# Mutating a nanobody against a phosphopantetheine-binding protein

The target, a phosphopantetheine-binding protein from Actinomycetes (possibly one domain of it): MTAFEAVRSSLLEVVPEVDPAQVVPGRALAELGCTSIDRAEIVMLAMERLGLDVPVAEFGGLDDIDAIVGLLARHG

The starting binder, a 116-residue nanobody: QLQLVESGGGLVQAGGSLRLSCTASGSFERMGWFRQGPGKEREFVAVIRWSGGKSYYVDSVKGRFTISRDNAKNTLYLQMNSLKSEDTAVYYCAAELEDERGAEYWGKGTRVTVSS

Folding the sequences together gives this model.
Amino acid sequence: MTAFEAVRSSLLEVVPEVDPAQVVPGRALAELGCTSIDRAEIVMLAMERLGLDVPVAEFGGLDDIDAIVGLLARHG
Amino acid sequence: QLQLVESGGGLVQAGGSLRLSCTASGSFERMGWFRQGPGKEREFVAVIRWSGGKSYYVDSVKGRFTISRDNAKNTLYLQMNSLKSEDTAVYYCAAELEDERGAEYWGKGTRVTVSS
């Protein structure tokens, strides 16, 4: 499972109302209607699926899917 | 008017315990705790879903903190054990309404100070 696949599947599970076609690299989570709680859940679930233990604070300031995926991929 | 009211903060010695409470005035799908330490950005602590009770924790508190809720009292709890000085922060209760995607609500915060 790639970092992108993990983030995408987690996002769609946490916020199932999001159009799957809108979950693309470069898309900001806020543009998809994700709250701070959603973002935390998405990141935690994606790390769980990848078997990673990245401190959640490292995701601070990462606002789009590309940035989150990139951080996860660097730790994977 | 949706309200979240935190309580239970205070001064505690390292190694001690506190239980935070957050009483909600409405029905929420997801509720959680965030905290902001001195000179730091606000960080996620824990979240629990209204139904099913699935919970997630930031790694730094895993095994020490337990999030729970009492549906009858519409109250969210955070049991904090084995407290460390780095847990010193203002703790905020946050919630998302089930039928209002993108809308999130915050309490005023309750201060926790862990002294060594």
């Amino acid at each position: 499972m790639t970092a992108f696949e993990a983030v995408r599947s987690s996002l769609l599970e946490v916020v199932p109302e999001v159009d799957p076609a809108q979950v693309v690299p470069g898309r900001a989570l806020a543009e998809l209607g994700c709250t701070s709680i959603d973002r935390a859940e998405i990141v935690m679930l994606a790390m769980e699926r990848l078997g990673l233990d990245v401190p959640v604070a490292e995701f601070g300031g990462l606002d789009d899917i590309d940035a989150i995926v990139g951080l996860l991929a660097r730790h994977g | 008017q949706l309200q979240l009211v935190e309580s239970g903060g205070g001064l505690v010695q390292a190694g001690g315990s506190l239980r935070l409470s957050c009483t909600a005035s409405g029905s929420f799908e997801r509720m959680g705790w965030f905290r902001q330490g001195p000179g730091k950005e606000r960080e996620f602590v824990a979240v629990i879903r209204w139904s099913g009770g699935k919970s997630y924790y930031v790694d730094s508190v895993k095994g020490r903190f337990t999030i729970s809720r009492d549906n009858a009292k519409n109250t969210l709890y955070l049991q904090m054990n084995s407290l460390k000085s780095e847990d010193t922060a203002v703790y905020y209760c946050a919630a998302e309404l089930e039928d209002e995607r993108g809308a999130e609500y915050w309490g005023k915060g309750t201060r926790v100070t862990v002294s060594s």

Numbering runs sequentially along each chain and follows no antibody scheme. Every structure is computed, and every binding outcome is a prediction from the modelled interface rather than a measurement.

The site is largely helical, with the target's hydrophobic I37, A40 and M44 lying among acidic residues such as D38 and E41. Binder F34 and A94 rest against target I37, binder F44 covers target A40 and M44, and binder E104 hydrogen-bonds to target S36. Binder R30 forms salt bridges with target D38 and E41. Two binder acids sit near like charges: E96 by target D38, and D59 by target D53.

Each trial mutates the binder that is the running best, initially the starting design.

## Trial 1: R49Q, Y56K, R101G, G102F

The binder receives R49Q, Y56K, R101G and G102F, and the predicted outcome is a decline in binding. Before the change, binder Y56 lies against target E41 and M44, and binder R101 against target V15 and E17, while R49 and G102 only graze the target. The variant cannot be placed reliably, so its contacts are unknown. Losing an aromatic ring or crowding a glycine position could each hurt, but neither is isolated.

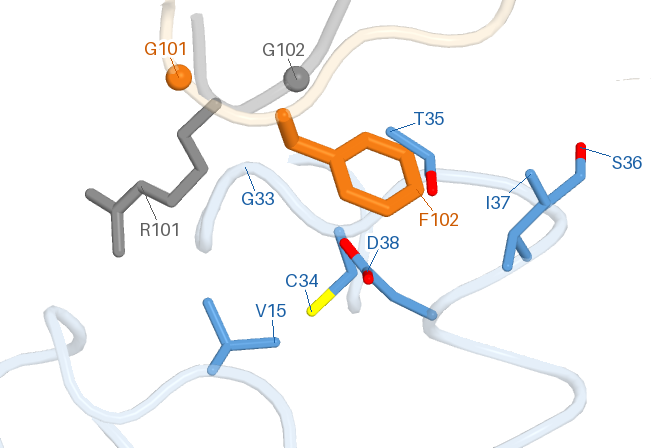
R101G and G102F laid onto the earlier pose near target V15, G33 and T35, with old side chains gray, new ones orange and target residues blue. Only one of the repeated predictions is pictured each time, with dashes for its possible hydrogen bonds; the text counts only contacts that most of the models share.

## Trial 2: F28M, M31A, S55A, R101V

In the F28M, M31A, S55A, R101V variant, the binder's predicted hold is essentially unchanged. Binder positions 28 and 55 make no lasting contact either way, and A31 just reaches target I37. Valine at 101 keeps target E17 but loses V15, suggesting that the long arginine is dispensable here. The starting design stays.

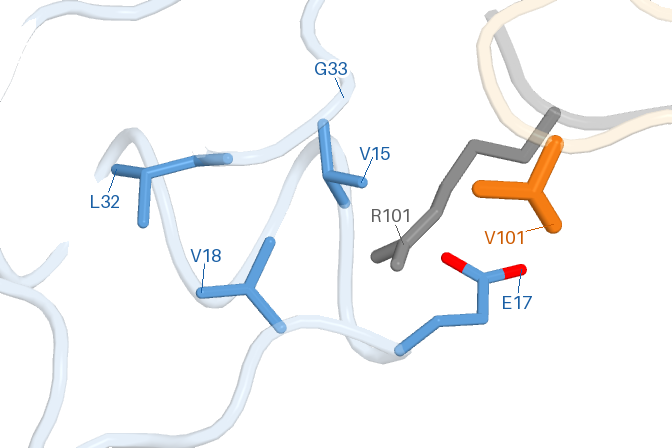
R101V beside target V15, E17 and G33.

## Trial 3: A95L, E96K, R101E, A103W

Relative to the running best, A95L with E96K, R101E and A103W is predicted to bind worse. Binder E96 sits against target T35 and near D38, so lysine might look attractive. However, R101E puts an acid at a position facing target E17, and two alanines bordering target I37 and T35 become bulky. With no dependable pose, repulsion and crowding remain guesses.

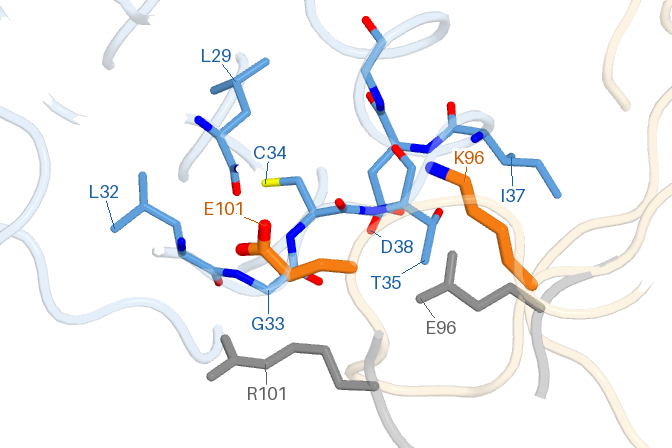
R101E and E96K laid onto the earlier pose near target G33, T35 and D38.

## Trial 4: A94W, A95M, G102L, E104T

The computed verdict on A94W, A95M, G102L and E104T is reduced binding. Binder A94 already touches target I37, so tryptophan may not fit, and threonine may be too short to reproduce binder E104's hydrogen bonds to target S36. The other mutations enlarge residues at the interface edge. No trustworthy pose emerges to separate these possibilities.

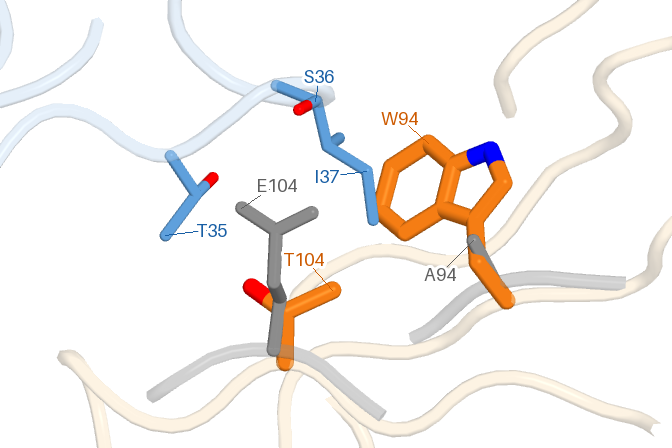
E104T and A94W laid onto the earlier pose beside target T35, S36 and I37.

## Trial 5: W50R, S51D, S55A, R101V

W50R, S51D, S55A and R101V go into the binder, with no real change in predicted binding. The first three positions have no persistent target contact before or after. Binder V101 again touches target E17 without V15, and binder F44 loses target M44. These losses appear tolerated, but the set is not kept.

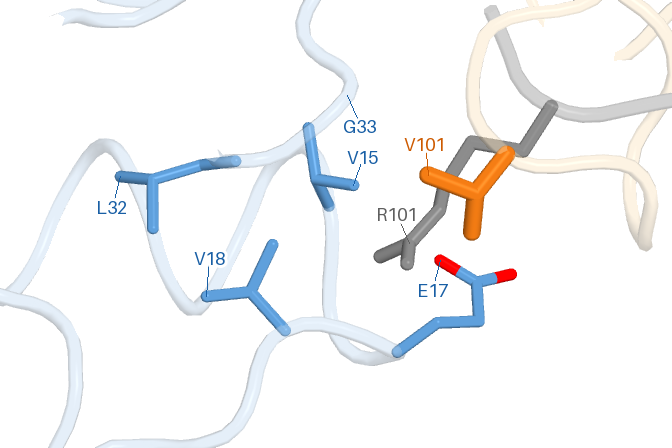
R101V with target V15, E17 and V18.

## Trial 6: G52D, L97Y, R101V, A103V

With G52D, L97Y, R101V and A103V, the modelled hold stays about the same. Binder positions 52 and 97 remain out of steady contact, and 103 brushes target T35 with either side chain. Binder V101 now only skims target E17 and G33, another hint that close packing there matters little. The running best stands.

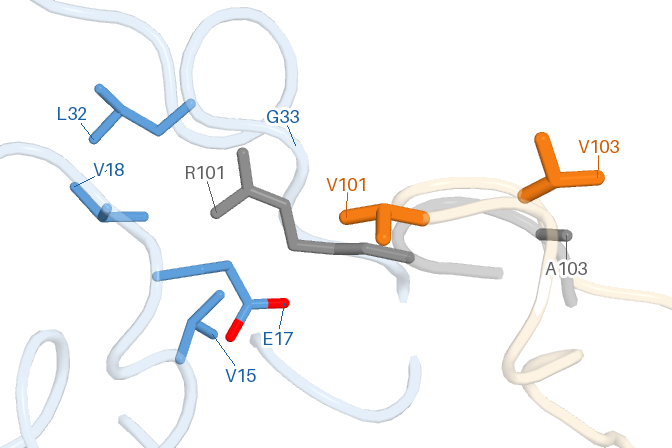
R101V and A103V with target V15, E17 and G33.

## Trial 7: Y56F

Compared with the running best, Y56F is expected to bind about equally well. The ring keeps target E41 and M44 and also reaches target L45. The tyrosine hydroxyl therefore seems unnecessary on this partly hydrophobic surface, but the added contact brings no clear gain, and the mutation is not adopted here.

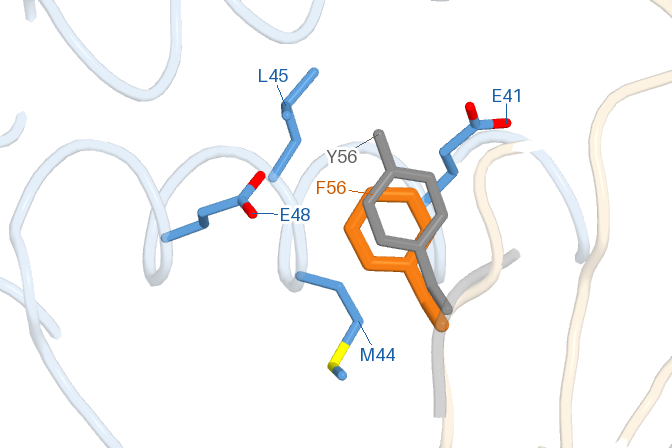
Y56F beside target E41, M44, L45 and E48.

## Trial 8: R30Y

The prediction for R30Y is reduced binding. Binder R30 lies against target I37 and pairs with target D38 and E41, whereas the tyrosine variant has no reliable placement. This mutation alone is responsible, although the cause could be the lost charge, the added rigid ring or both.

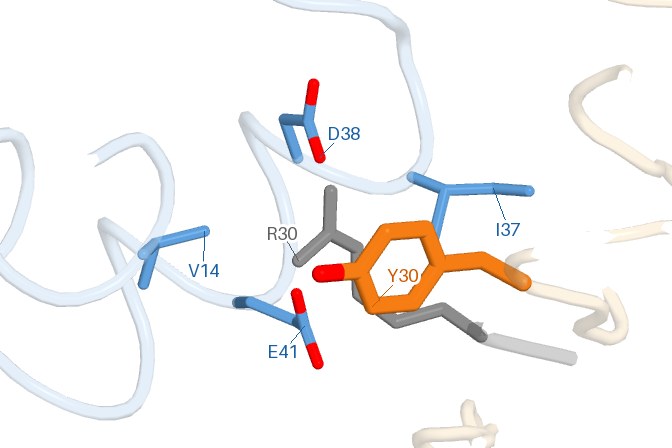
R30Y near target I37, D38 and E41.

## Trial 9: R49F, R101K

R49F and R101K are introduced, and predicted binding declines. Binder R49 lightly touches target E13, V14 and E41, a mostly acidic neighborhood where phenylalanine offers no complementary charge. Lysine at 101 preserves the charge of the arginine facing target E17. That makes R49F the likelier culprit, though the two change together and the variant's pose is uncertain.

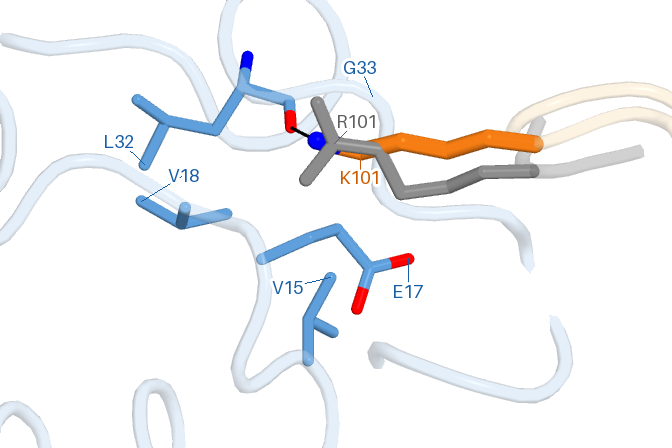
R101K near target V15, E17 and G33.

## Trial 10: F28M, R30A, M31A, Y56F

In the F28M, R30A, M31A, Y56F variant, the predicted hold is stronger, making it the running best. Binder A30 gives up the arginine's salt bridges and, like A31, only grazes target I37. Binder M28 makes no steady contact, and F56 keeps target E41 and M44. Meanwhile, binder R49 gains a salt bridge to target D38.

Perhaps trimming position 30 lets R49 take over the acidic patch, though no single mutation can be credited. Since the charge at 30 is expendable in this combination, the R30Y decline may owe more to bulk.

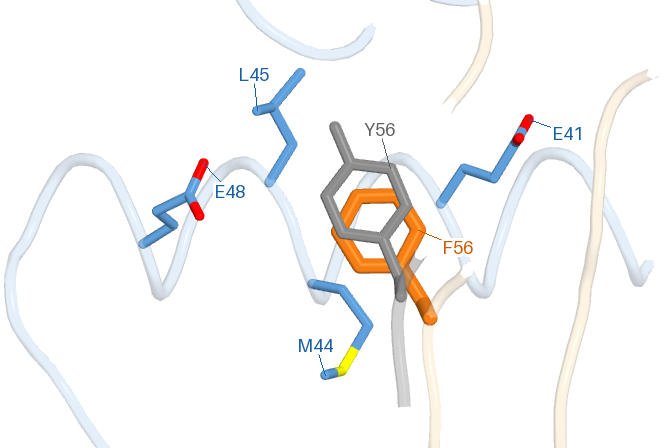
Y56F with target E41, M44, L45 and E48.

## Trial 11: R101I

Against the new running best, R101I is predicted to bind about the same and is not kept. In this background, binder R101 hydrogen-bonds to the backbone of target V14, touches V15 and forms salt bridges with E17 and D38. Isoleucine retains only packing against target E17, and binder E104 loses its backbone bond to target I37. The contacts do not explain why so much loss costs so little.

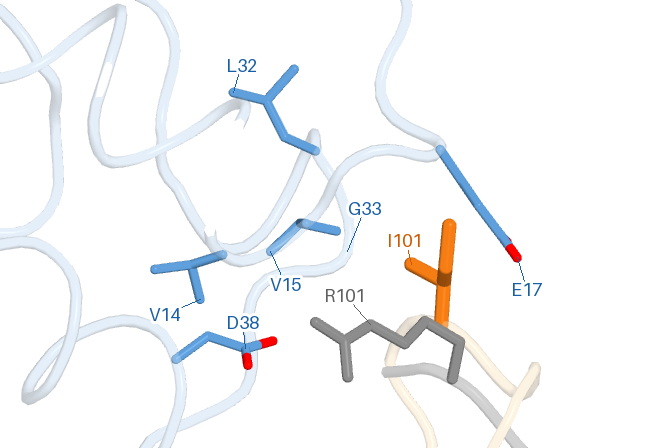
R101I among target V14, V15, E17 and D38.

## Trial 12: A30V, R49L, A103Y, E104H

The modelled verdict on A30V, R49L, A103Y and E104H is greatly reduced binding. Leucine cannot replace binder R49's salt bridges to target D38 and E41, and histidine may not reproduce binder E104's hydrogen bonds to target S36 and I37. Two small residues at the interface edge also grow. Without a credible pose, the lost polar contacts are a plausible but unproven explanation.

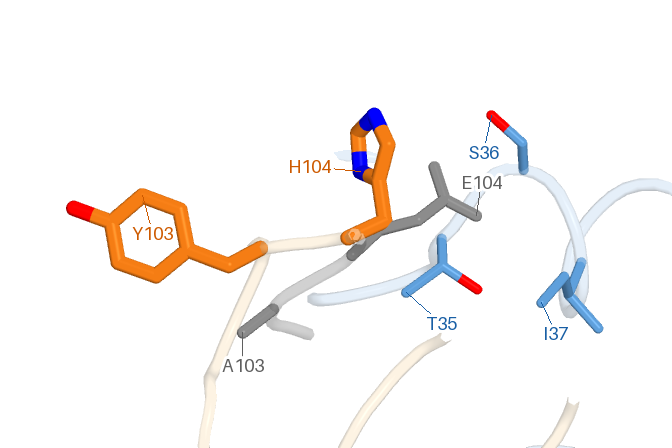
E104H and A103Y laid onto the earlier pose by target T35, S36 and I37.

## Trial 13: V47A, A95V, G102L, E104N

The binder takes V47A, A95V, G102L and E104N, and predicted binding falls steeply. V47A shortens a side chain touching target I37, while A95V and G102L add bulk nearby. E104N removes a carboxylate that bonds to the backbone of target S36 and I37 at the start of a helix, a setting that generally suits negative charge. The variant has no reliable pose, and blame cannot be pinned on one mutation.

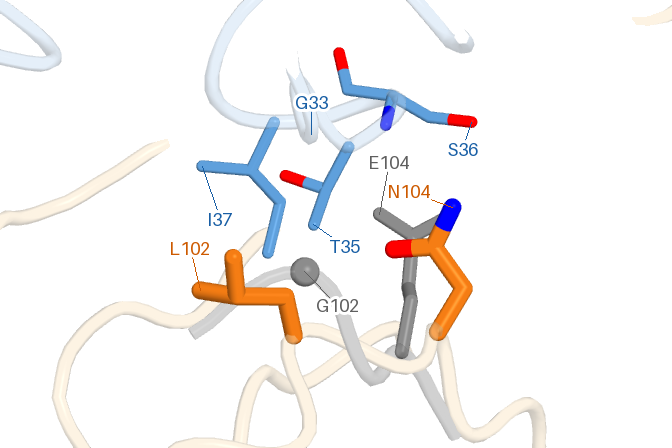
E104N and G102L laid onto the earlier pose by target G33, T35, S36 and I37.

## Trial 14: R101K

In the R101K variant, the computed hold is about the same, so the running best stays. Lysine touches target E17 but lacks the arginine's salt bridges and its bond to the target V14 backbone. This tolerance adds to the suspicion on R49F in trial 9, although the background differs.

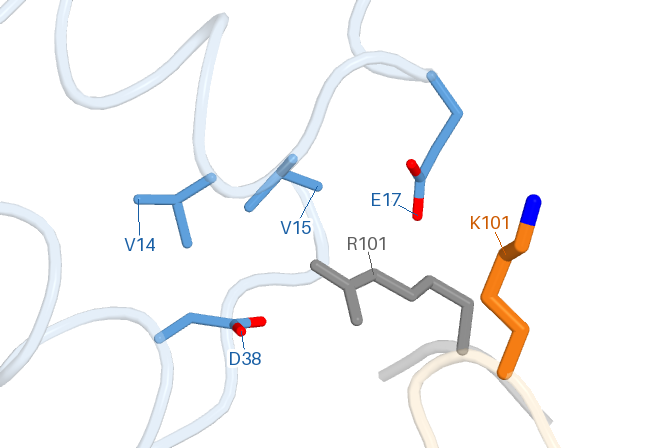
R101K among target V14, V15, E17 and D38.

## Trial 15: E96H, A103K

Relative to the running best, E96H with A103K is predicted to bind better, and both carry forward. Binder H96 keeps the hydrogen bond to target T35, adds contact with target I37 and removes a negative charge beside target D38. Binder K103 has no steady contact, whereas alanine brushed target T35.

Elsewhere, binder E104 gains a hydrogen bond to target T35 and packing against I37, while binder V47 and F56 lose target I37 and E41, respectively. Relief of repulsion is a reasonable reading, but E96H is not tested alone.

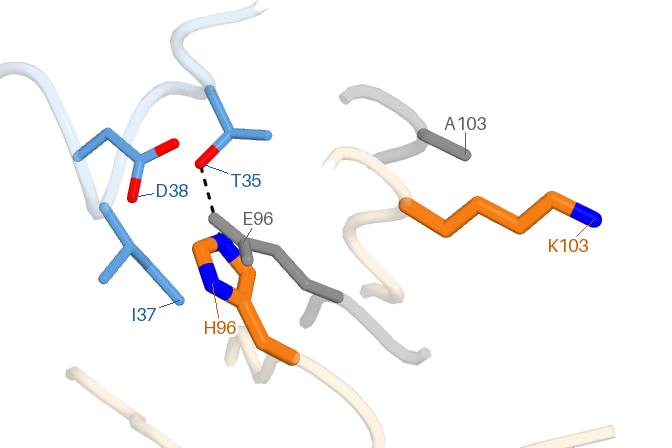
E96H and A103K with target T35, I37 and D38.

## Trial 16: E29G, W50R, D99N, R101I

The predicted verdict on E29G, W50R, D99N and R101I is improved binding, and this becomes the running best. Binder positions 29, 50 and 99 make no lasting contact in either form. Binder I101 touches target E17 without the former salt bridge, and binder E104 loses its newly gained contacts. None of this explains the gain. A more positive net charge may suit the acidic target, but that is an inference.

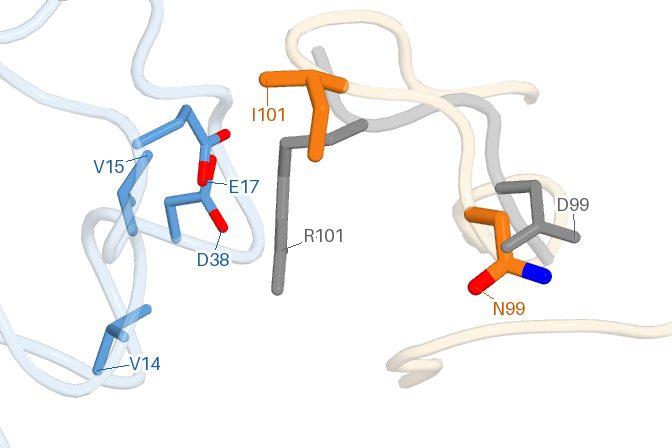
R101I and D99N with target V14, V15, E17 and D38.

## Trial 17: G52D

G52D is made alone, and the outcome is a large predicted improvement, so it is kept. Neither glycine nor aspartate contacts the target steadily. However, binder F56 gains target E41 and E48, and binder D59 hydrogen-bonds to the backbone of target V56 and no longer sits close to target D53.

The effect appears indirect, perhaps through a change in loop shape. The same mutation brings no gain within the trial 6 set, so its benefit probably depends on the surrounding sequence.

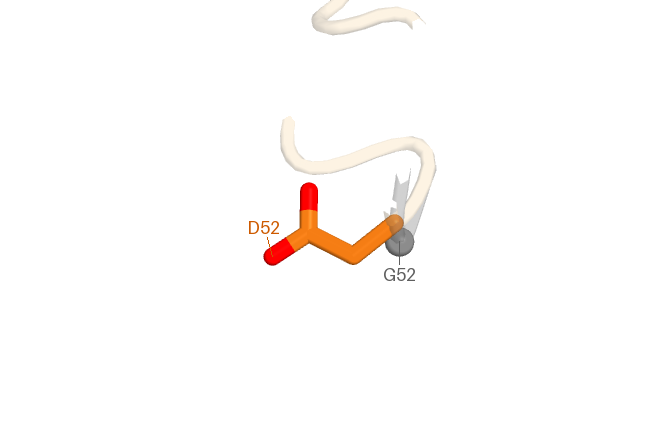
G52D, with no target residue close enough to be drawn.

## The resulting design

The overall best is the trial 17 design, predicted to bind far better than the start. It carries F28M, E29G, R30A, M31A, W50R, G52D, Y56F, E96H, D99N, R101I and A103K.

Its sequence: QLQLVESGGGLVQAGGSLRLSCTASGSMGAAGWFRQGPGKEREFVAVIRRSDGKSFYVDSVKGRFTISRDNAKNTLYLQMNSLKSEDTAVYYCAAHLENEIGKEYWGKGTRVTVSS

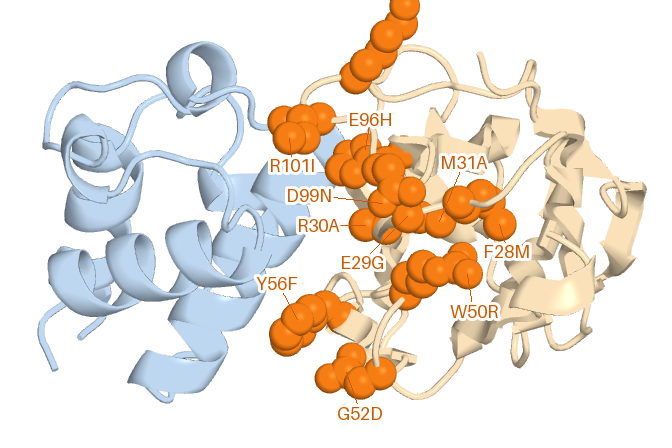
The whole final complex, with the target pale blue, the binder pale orange and side chains that differ from the start as orange spheres.

## What this target wants from a binder

The predictions favor hydrophobic cover over the target's helical face. Binder F34 and the small A94 meet target I37, binder F44 meets target A40 and M44, and an aromatic ring at binder position 56 spans target E41, M44, L45 and E48. Binder V47 and V58 extend this surface to target E41 and V56.

Around it, they favor well-placed polar groups. Binder E104 bonds to target S36 and the I37 backbone, binder H96 to target T35, and binder D59 to the target V56 backbone. Positive side chains meet the acids, with binder R49 pairing with target E13 and E41, and binder K54 with target E48.

Alanine at binder position 30 and aspartate at 52 are favored in this sequence context, while 101 accepts arginine, lysine, valine or isoleucine. The predictions argue against tyrosine at 30. Less directly, because the evidence comes from combined mutations, they also discourage replacing binder R49 or E104 and adding bulk at binder positions 94, 95 and 102.